# Recognition of a bacterial toxin by a nanobody

The target is a bacterial toxin, or possibly one domain of it: MLKYRLTEEAKEDLRRIYEYGYKEFGENLADEYFHSFFEAFIKIAESPLIYQSVDNIRLGYKRCPHRSDVIYYRINQDTIEIMAIIGGQDTDVWL

The starting binder is a nanobody of 125 residues: QVQLQESGGGTVQPGGSLKLSCSAAPELMSDEYSIGWFRQAPGQEREFVAGINLLIDNTYYADSVKGRFTISRDNAMNAVYLQMNSVKAEDTAVYYCAAVPPSVRVGDIEKYDYWGQGTQVTVSS

This is the structural model for those sequences.
Amino acid sequence: MLKYRLTEEAKEDLRRIYEYGYKEFGENLADEYFHSFFEAFIKIAESPLIYQSVDNIRLGYKRCPHRSDVIYYRINQDTIEIMAIIGGQDTDVWL
Amino acid sequence: QVQLQESGGGTVQPGGSLKLSCSAAPELMSDEYSIGWFRQAPGQEREFVAGINLLIDNTYYADSVKGRFTISRDNAMNAVYLQMNSVKAEDTAVYYCAAVPPSVRVGDIEKYDYWGQGTQVTVSS
């Protein structure tokens, strides 16, 4: 299993997701969703090659769906870099 | 080697204010940790007071301190603060700061890896 880390952009994405969830659904649901991302990161680190490659969008990136969001990552040597976390509908804006 | 150190404890009158500081090693003030404040009164189990997840700076409070206590961080000082306002006699305890990976819920006392030595807070008239 590789280690993982979040880029500054991915941390900002996660913060925005948490704040939206807090405002719309309350602290408990936002916190539950926030913590669920760490389970997703662990799954990526356990099997980093099984998820869809998106070289046509960003060279070397892969994507892992997670509920209503998509985790974009790349493999840098022995580390999974979580590059962005984007709502499924927002791909065109980000990319 | 000391990884976390509390300071700022002392005696305060009911209704008063006190600010606790948790000085942390720089590596513990990174996005790889959450910092929690816990307290233990004599004869009681250690209980969660407040916490901050340093990945995205989300904060958490025990119901007994909501609206009275505020947790904050200062990266330049490598410190996390607990501002205690409107203190009550039941706030009397030894206060500990502690660190845990950000994937762990901040109130899950059994999962904390690093603990400070504690600082005494006494609320007395």

All structures and outcomes here are computed predictions, and none is measured. Residues are numbered sequentially along each chain, without an antibody numbering scheme.

The site is largely helical. The target offers nonpolar and aromatic surface at Leu14, Tyr18, Phe34, His35 and Phe38, basic groups at Lys11 and Arg15, and acidic groups at Glu8, Glu27, Asp31 and Glu32. In the starting model, the binder's CDR1 loop meets Lys11, CDR2 covers the region around Tyr18 and Phe34, and CDR3 reaches Asp31, His35 and Phe38. Each design makes one change to the running best, initially the starting nanobody.

## Design 1: p.Ile56Arg

Under p.Ile56Arg, predicted binding is worse. In CDR2, Ile56 lies against target Leu14, Arg15, Tyr18 and Phe34. Arginine keeps the aromatic partners, hydrogen-bonds to Tyr18 and pairs with target Asp31, but leaves Leu14 and Arg15. Binder Arg105 meanwhile loses its own bridge to that aspartate. New contacts, including some in CDR1, apparently fail to compensate, and Ile56 stays.

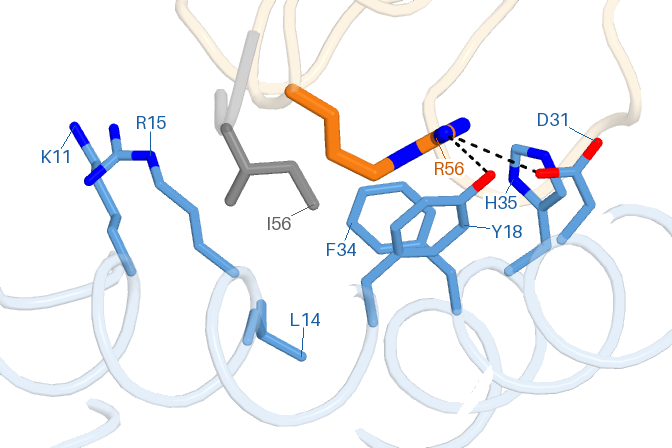
The p.Ile56Arg change near target Tyr18, Asp31 and Phe34, with the old side chain gray, the new one orange and target residues blue. Here and below, any dashes link polar atoms that lie close in one sampled model; some don't hold up in repeat predictions, and the text doesn't count them.

## Design 2: p.Ile56Tyr

According to the prediction, p.Ile56Tyr makes the binder far worse at holding the target. No reliable pose emerges, so contacts cannot explain the result. A rigid ring may be too large for the space isoleucine occupies. The starting nanobody remains the running best.

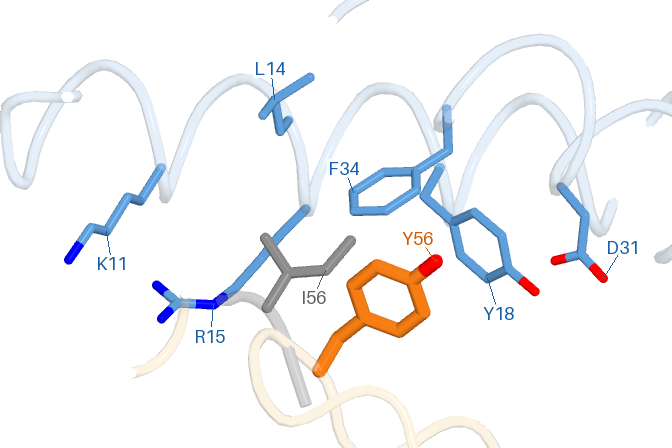
The p.Ile56Tyr change with target Leu14, Arg15, Tyr18 and Phe34.

## Design 3: p.Asp31Asn

The p.Asp31Asn change boosts predicted affinity. Binder Asp31, in CDR1, forms a salt bridge with target Lys11 but also sits near the negative charge of target Glu8. Neutral asparagine makes no persistent contact here, and binder Glu32 takes over the bridge. The likely benefit is that repulsion is relieved while the lysine keeps a partner. Asn31 is carried forward.

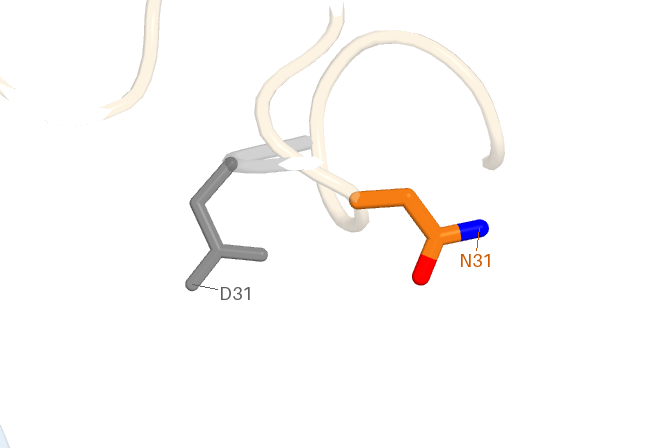
The p.Asp31Asn change, with the old binder superimposed on the new pose and no target residue near enough to draw.

## Design 4: p.Glu32Asp

With p.Glu32Asp, modelled binding improves over the running best. The shorter CDR1 side chain preserves the salt bridge to target Lys11 and now also rests against that residue. Elsewhere, binder Ser103 gains a backbone hydrogen bond to target His35. Having one methylene fewer may hold the charge pair more snugly. Asp32 is retained.

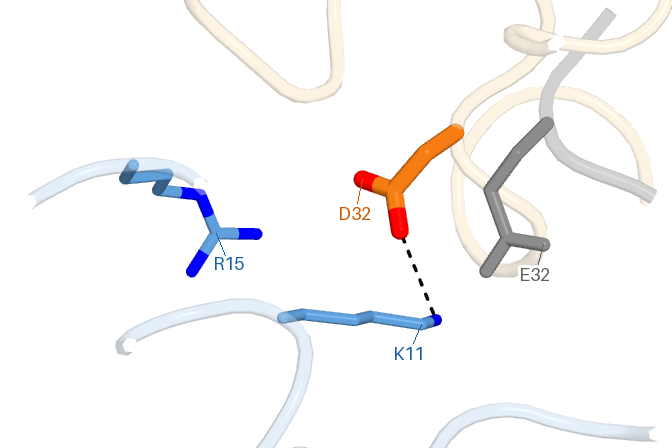
The p.Glu32Asp change beside target Lys11 and Arg15.

## Design 5: p.Tyr60Glu

Under p.Tyr60Glu, computed binding is far worse. Tyr60 in CDR2 leans on target Asp31 and hydrogen-bonds to it, whereas glutamate finds no stable partner. Binder Asn58 also loses its hydrogen bond to target Glu27. Replacing a hydrogen-bond donor with a negative charge probably suits this acidic patch poorly, and Tyr60 stays.

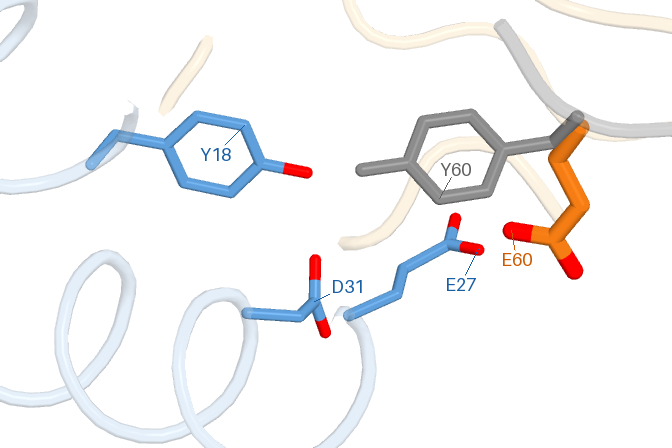
The p.Tyr60Glu change with target Tyr18, Glu27 and Asp31.

## Design 6: p.Pro102Ile

The prediction is that p.Pro102Ile gives the binder a better hold on the target. Pro102 in CDR3 only grazes target Phe34, His35 and Phe38, while isoleucine settles against Phe38. Binder Asn31 also gains hydrogen bonds to target Glu8 and Lys11, although the backbone bond of binder Ser103 disappears. Fuller nonpolar contact and a reseated CDR1 may both contribute. Ile102 joins Asn31 and Asp32 in the running best.

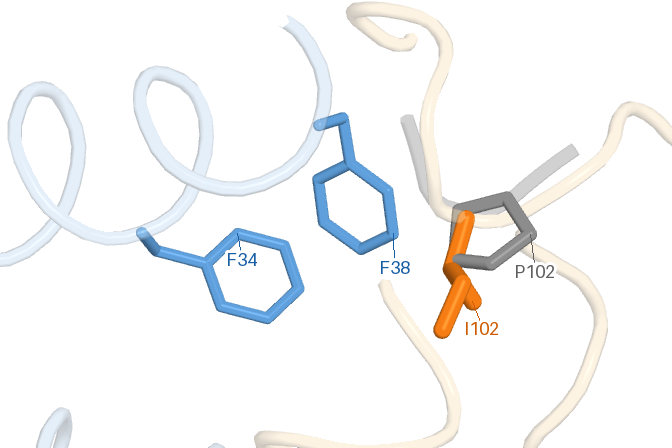
The p.Pro102Ile change beside target Phe34 and Phe38.

## Design 7: p.Asn58Arg

The p.Asn58Arg change leaves predicted affinity about the same. Asn58 in CDR2 hydrogen-bonds to target Tyr18, Glu27 and Asp31. Arginine engages the same residues and forms salt bridges with the acids. The cost of desolvating and ordering a long charged side chain may cancel that attraction. Asn58 is kept.

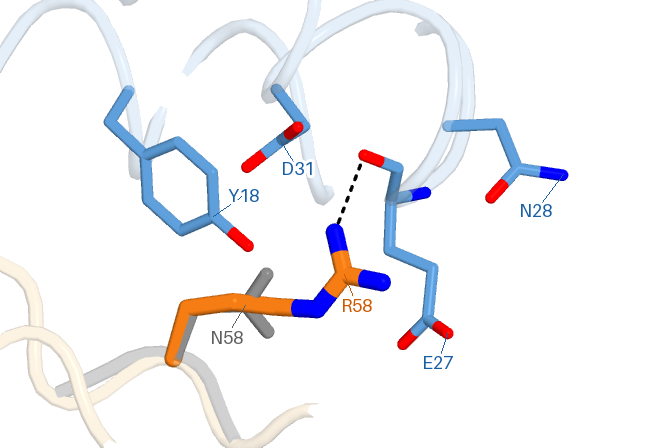
The p.Asn58Arg change with target Tyr18, Glu27, Asn28 and Asp31.

## Design 8: p.Leu55Phe

With p.Leu55Phe, modelled binding deteriorates sharply against the running best. Leu55 in CDR2 nestles among target Lys11, Leu14 and Phe34. Phenylalanine touches all of these and adds Arg15, yet binder Asn31 loses its hold on target Glu8 and Lys11. The larger ring plausibly disturbs the seating of CDR1, and the change is dropped.

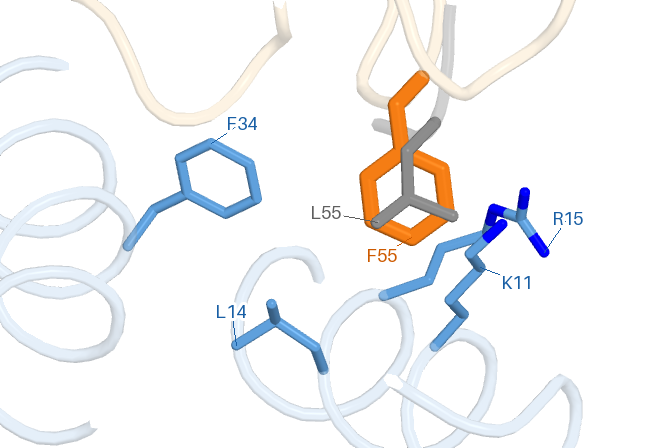
The p.Leu55Phe change among target Lys11, Leu14, Arg15 and Phe34.

## Design 9: p.Leu55Ile

Under p.Leu55Ile, binding is predicted to be far worse. Isoleucine gains a backbone hydrogen bond to target Arg15 but no longer reaches Leu14, and the hydrogen bonds of binder Asn31 again vanish. Since these side chains are isomers, the position appears to select for shape as well as volume. Leu55 stays.

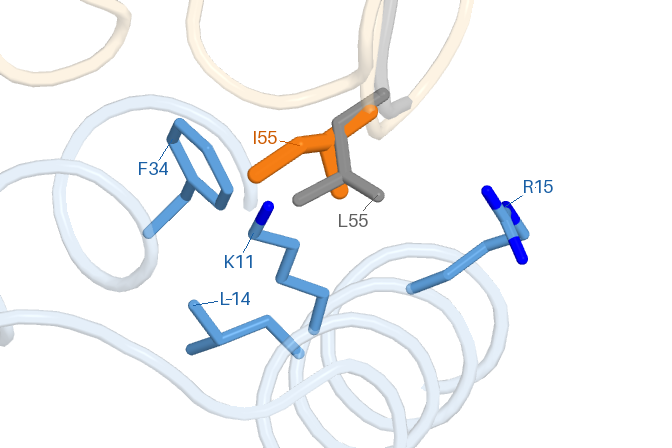
The p.Leu55Ile change among target Lys11, Leu14, Arg15 and Phe34.

## Design 10: p.Ile56Trp

In the prediction, p.Ile56Trp leaves the binder far less able to hold the target. Ile56 in the running best touches target Tyr18 and Phe34, and tryptophan extends to Leu14 and Arg15. However, binder Asn53 and Leu55 lose target Phe34, and Leu55 also loses Leu14. The indole seems to displace its neighbours, consistent with the poor showing of the other large replacements here. Ile56 is kept.

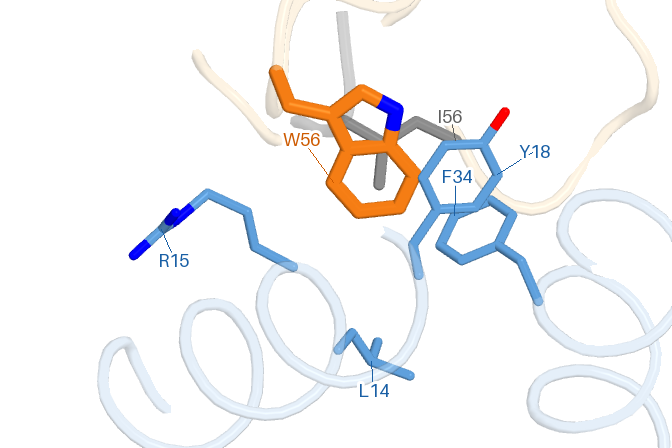
The p.Ile56Trp change with target Leu14, Arg15, Tyr18 and Phe34.

## Design 11: p.Ser103Trp

The p.Ser103Trp change compromises predicted affinity. At this CDR3 position, serine and tryptophan both lie against target Phe38, so the contacts do not explain the loss. The added aromatic surface finds no new partner, and the running best is unchanged.

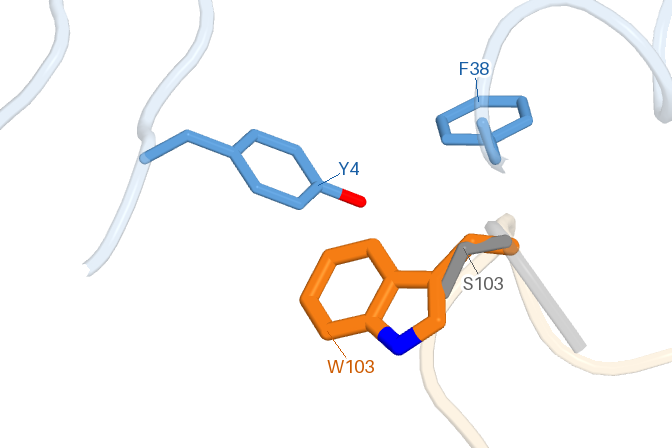
The p.Ser103Trp change near target Tyr4 and Phe38.

## Design 12: p.Arg105His

With p.Arg105His, computed binding holds roughly steady. Arg105 in CDR3 forms salt bridges with target Asp31 and Glu32 and rests on His35; histidine keeps only the His35 contact. Some CDR2 contacts lapse, while binder Ile102 gains target Phe34 and binder Ser103 recovers its backbone bond to His35. These gains may offset the losses, or the bridges may contribute little. Arg105 remains.

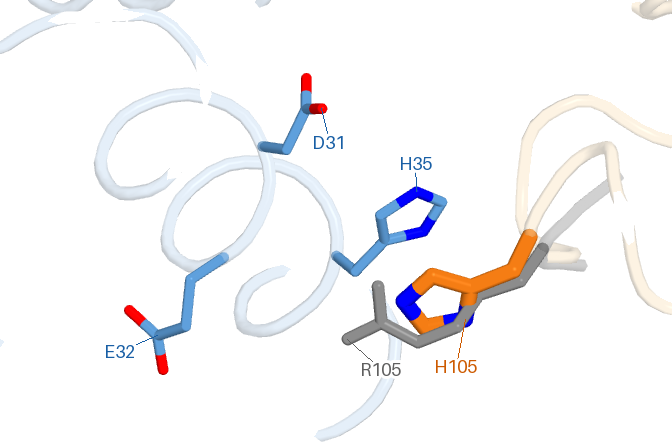
The p.Arg105His change with target Asp31, Glu32 and His35.

## Design 13: p.Asn58Tyr

Under p.Asn58Tyr, expected binding is worse. Tyrosine keeps a hydrogen bond to target Glu27 and reaches Tyr22, but gives up the bonds to target Tyr18 and Asp31. Binder Asn53 also leaves target Phe34. Asparagine and arginine both make polar contacts across the acidic patch, which a stiff ring may be unable to reproduce. Asn58 stays.

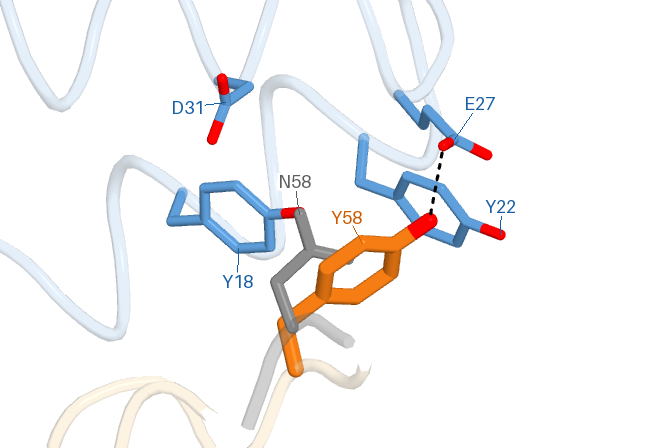
The p.Asn58Tyr change with target Tyr18, Tyr22, Glu27 and Asp31.

## Design 14: p.Arg105Thr

According to the prediction, p.Arg105Thr makes the binder about as good as before at holding the target. Threonine forfeits the salt bridges and merely brushes target His35, and the surrounding contacts shift as they do with histidine. This supports the inference that a positive charge is dispensable here. With no clear gain, Arg105 is kept.

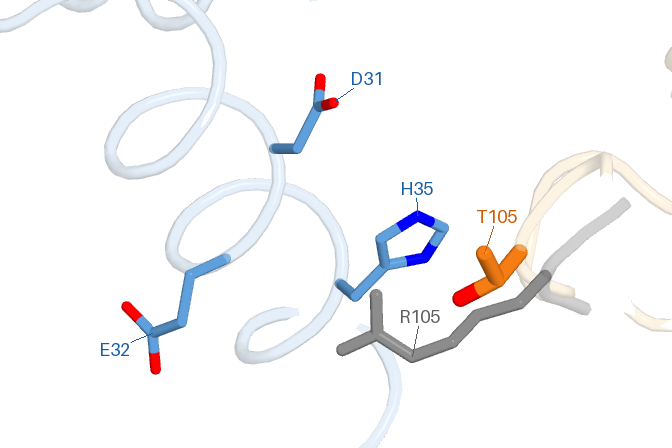
The p.Arg105Thr change with target Asp31, Glu32 and His35.

## Design 15: p.Asn53Ala

The p.Asn53Ala change severely compromises modelled affinity. Asn53 in CDR2 lies against target Phe34, whereas alanine makes no lasting contact, and binder Asn31 disengages from target Glu8 and Lys11. The Phe34 contact also lapses in both Arg105 variants without evident cost, so the amide may matter more for supporting the local loop structure. Asn53 stays.

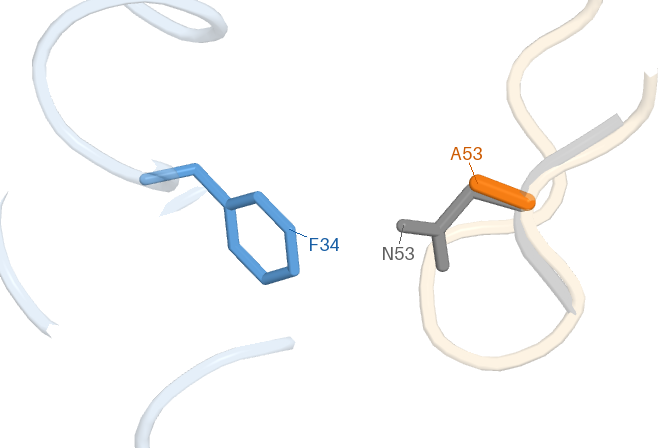
The p.Asn53Ala change beside target Phe34.

## Design 16: p.Val104Ile

With p.Val104Ile, predicted binding stays about level with the running best. Either side chain at this CDR3 position makes only glancing contact with target His35, so the extra carbon probably has little to act on. Val104 is retained.

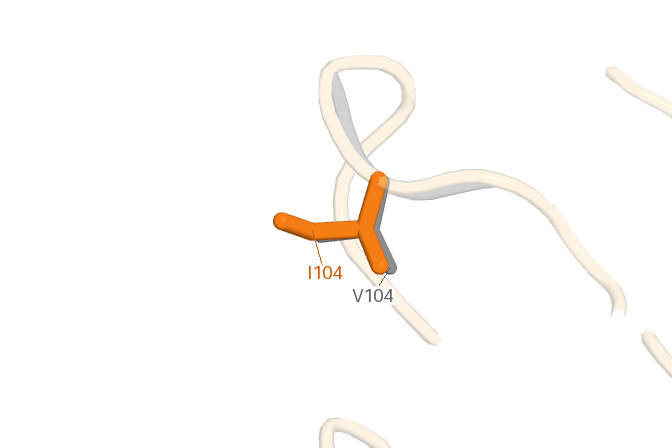
The p.Val104Ile change, with no target residue near enough to draw.

## Design 17: p.Ser103Ile

Under p.Ser103Ile, computed binding is far worse. Isoleucine meets target Phe38 just as serine does, leaving the result unexplained by contacts. Both replacements at this position add nonpolar bulk, and branching close to the backbone might make isoleucine harder for the loop to accommodate than tryptophan. Ser103 stays.

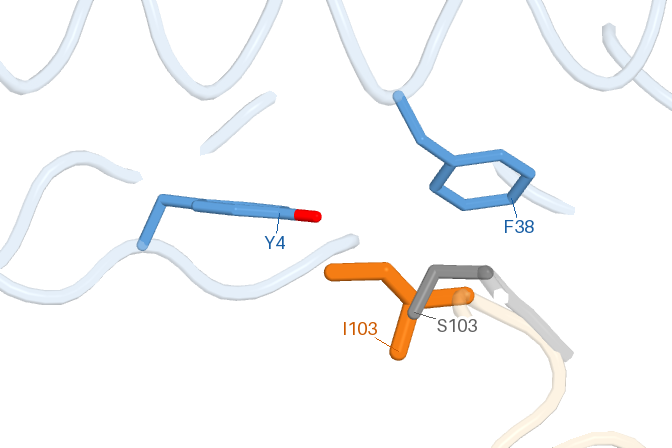
The p.Ser103Ile change near target Tyr4 and Phe38.

## The resulting nanobody

The best design overall is p.Asp31Asn/p.Glu32Asp/p.Pro102Ile. It is predicted to bind far better than the starting nanobody, and its interface is modelled with confidence.

Its sequence is: QVQLQESGGGTVQPGGSLKLSCSAAPELMSNDYSIGWFRQAPGQEREFVAGINLLIDNTYYADSVKGRFTISRDNAMNAVYLQMNSVKAEDTAVYYCAAVPISVRVGDIEKYDYWGQGTQVTVSS

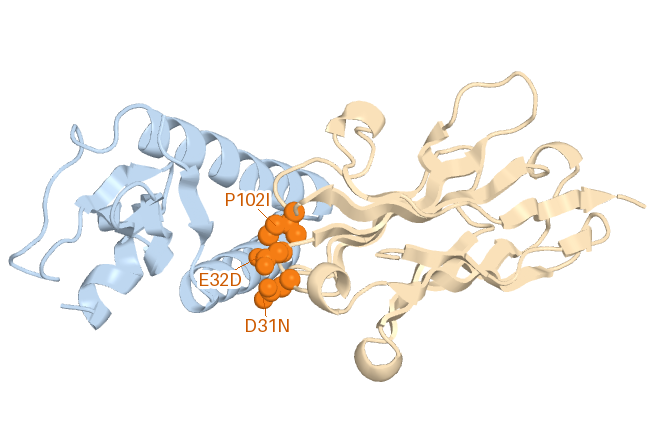
The whole final complex, with the target pale blue, the binder pale orange and the side chains that differ from the start as orange spheres.

## What the target asks of a binder

The predictions favor a closely fitted CDR2 core, with Asn53, Leu55 and Ile56 gathered around target Phe34 and the aliphatic pair reaching Leu14 and Tyr18. Beside it, they favor hydrogen-bond donors toward target Glu27 and Asp31: asparagine or arginine at binder position 58, and tyrosine at 60.

In CDR1, the preferred arrangement is a neutral amide at 31, near target Glu8, and a short acid at 32, paired with target Lys11. In CDR3, it is isoleucine at 102 and a small serine at 103, both against target Phe38. Binder positions 104 and 105 tolerate the replacements tried.

The predictions disfavor extra bulk at binder positions 55, 56 and 103, altered branching at 55, truncation at 53, tyrosine at 58, and acids at 31 or 60 that face the target's own. On this surface, a side chain that touches more of the target can still lower predicted affinity, particularly when its neighbours lose their contacts.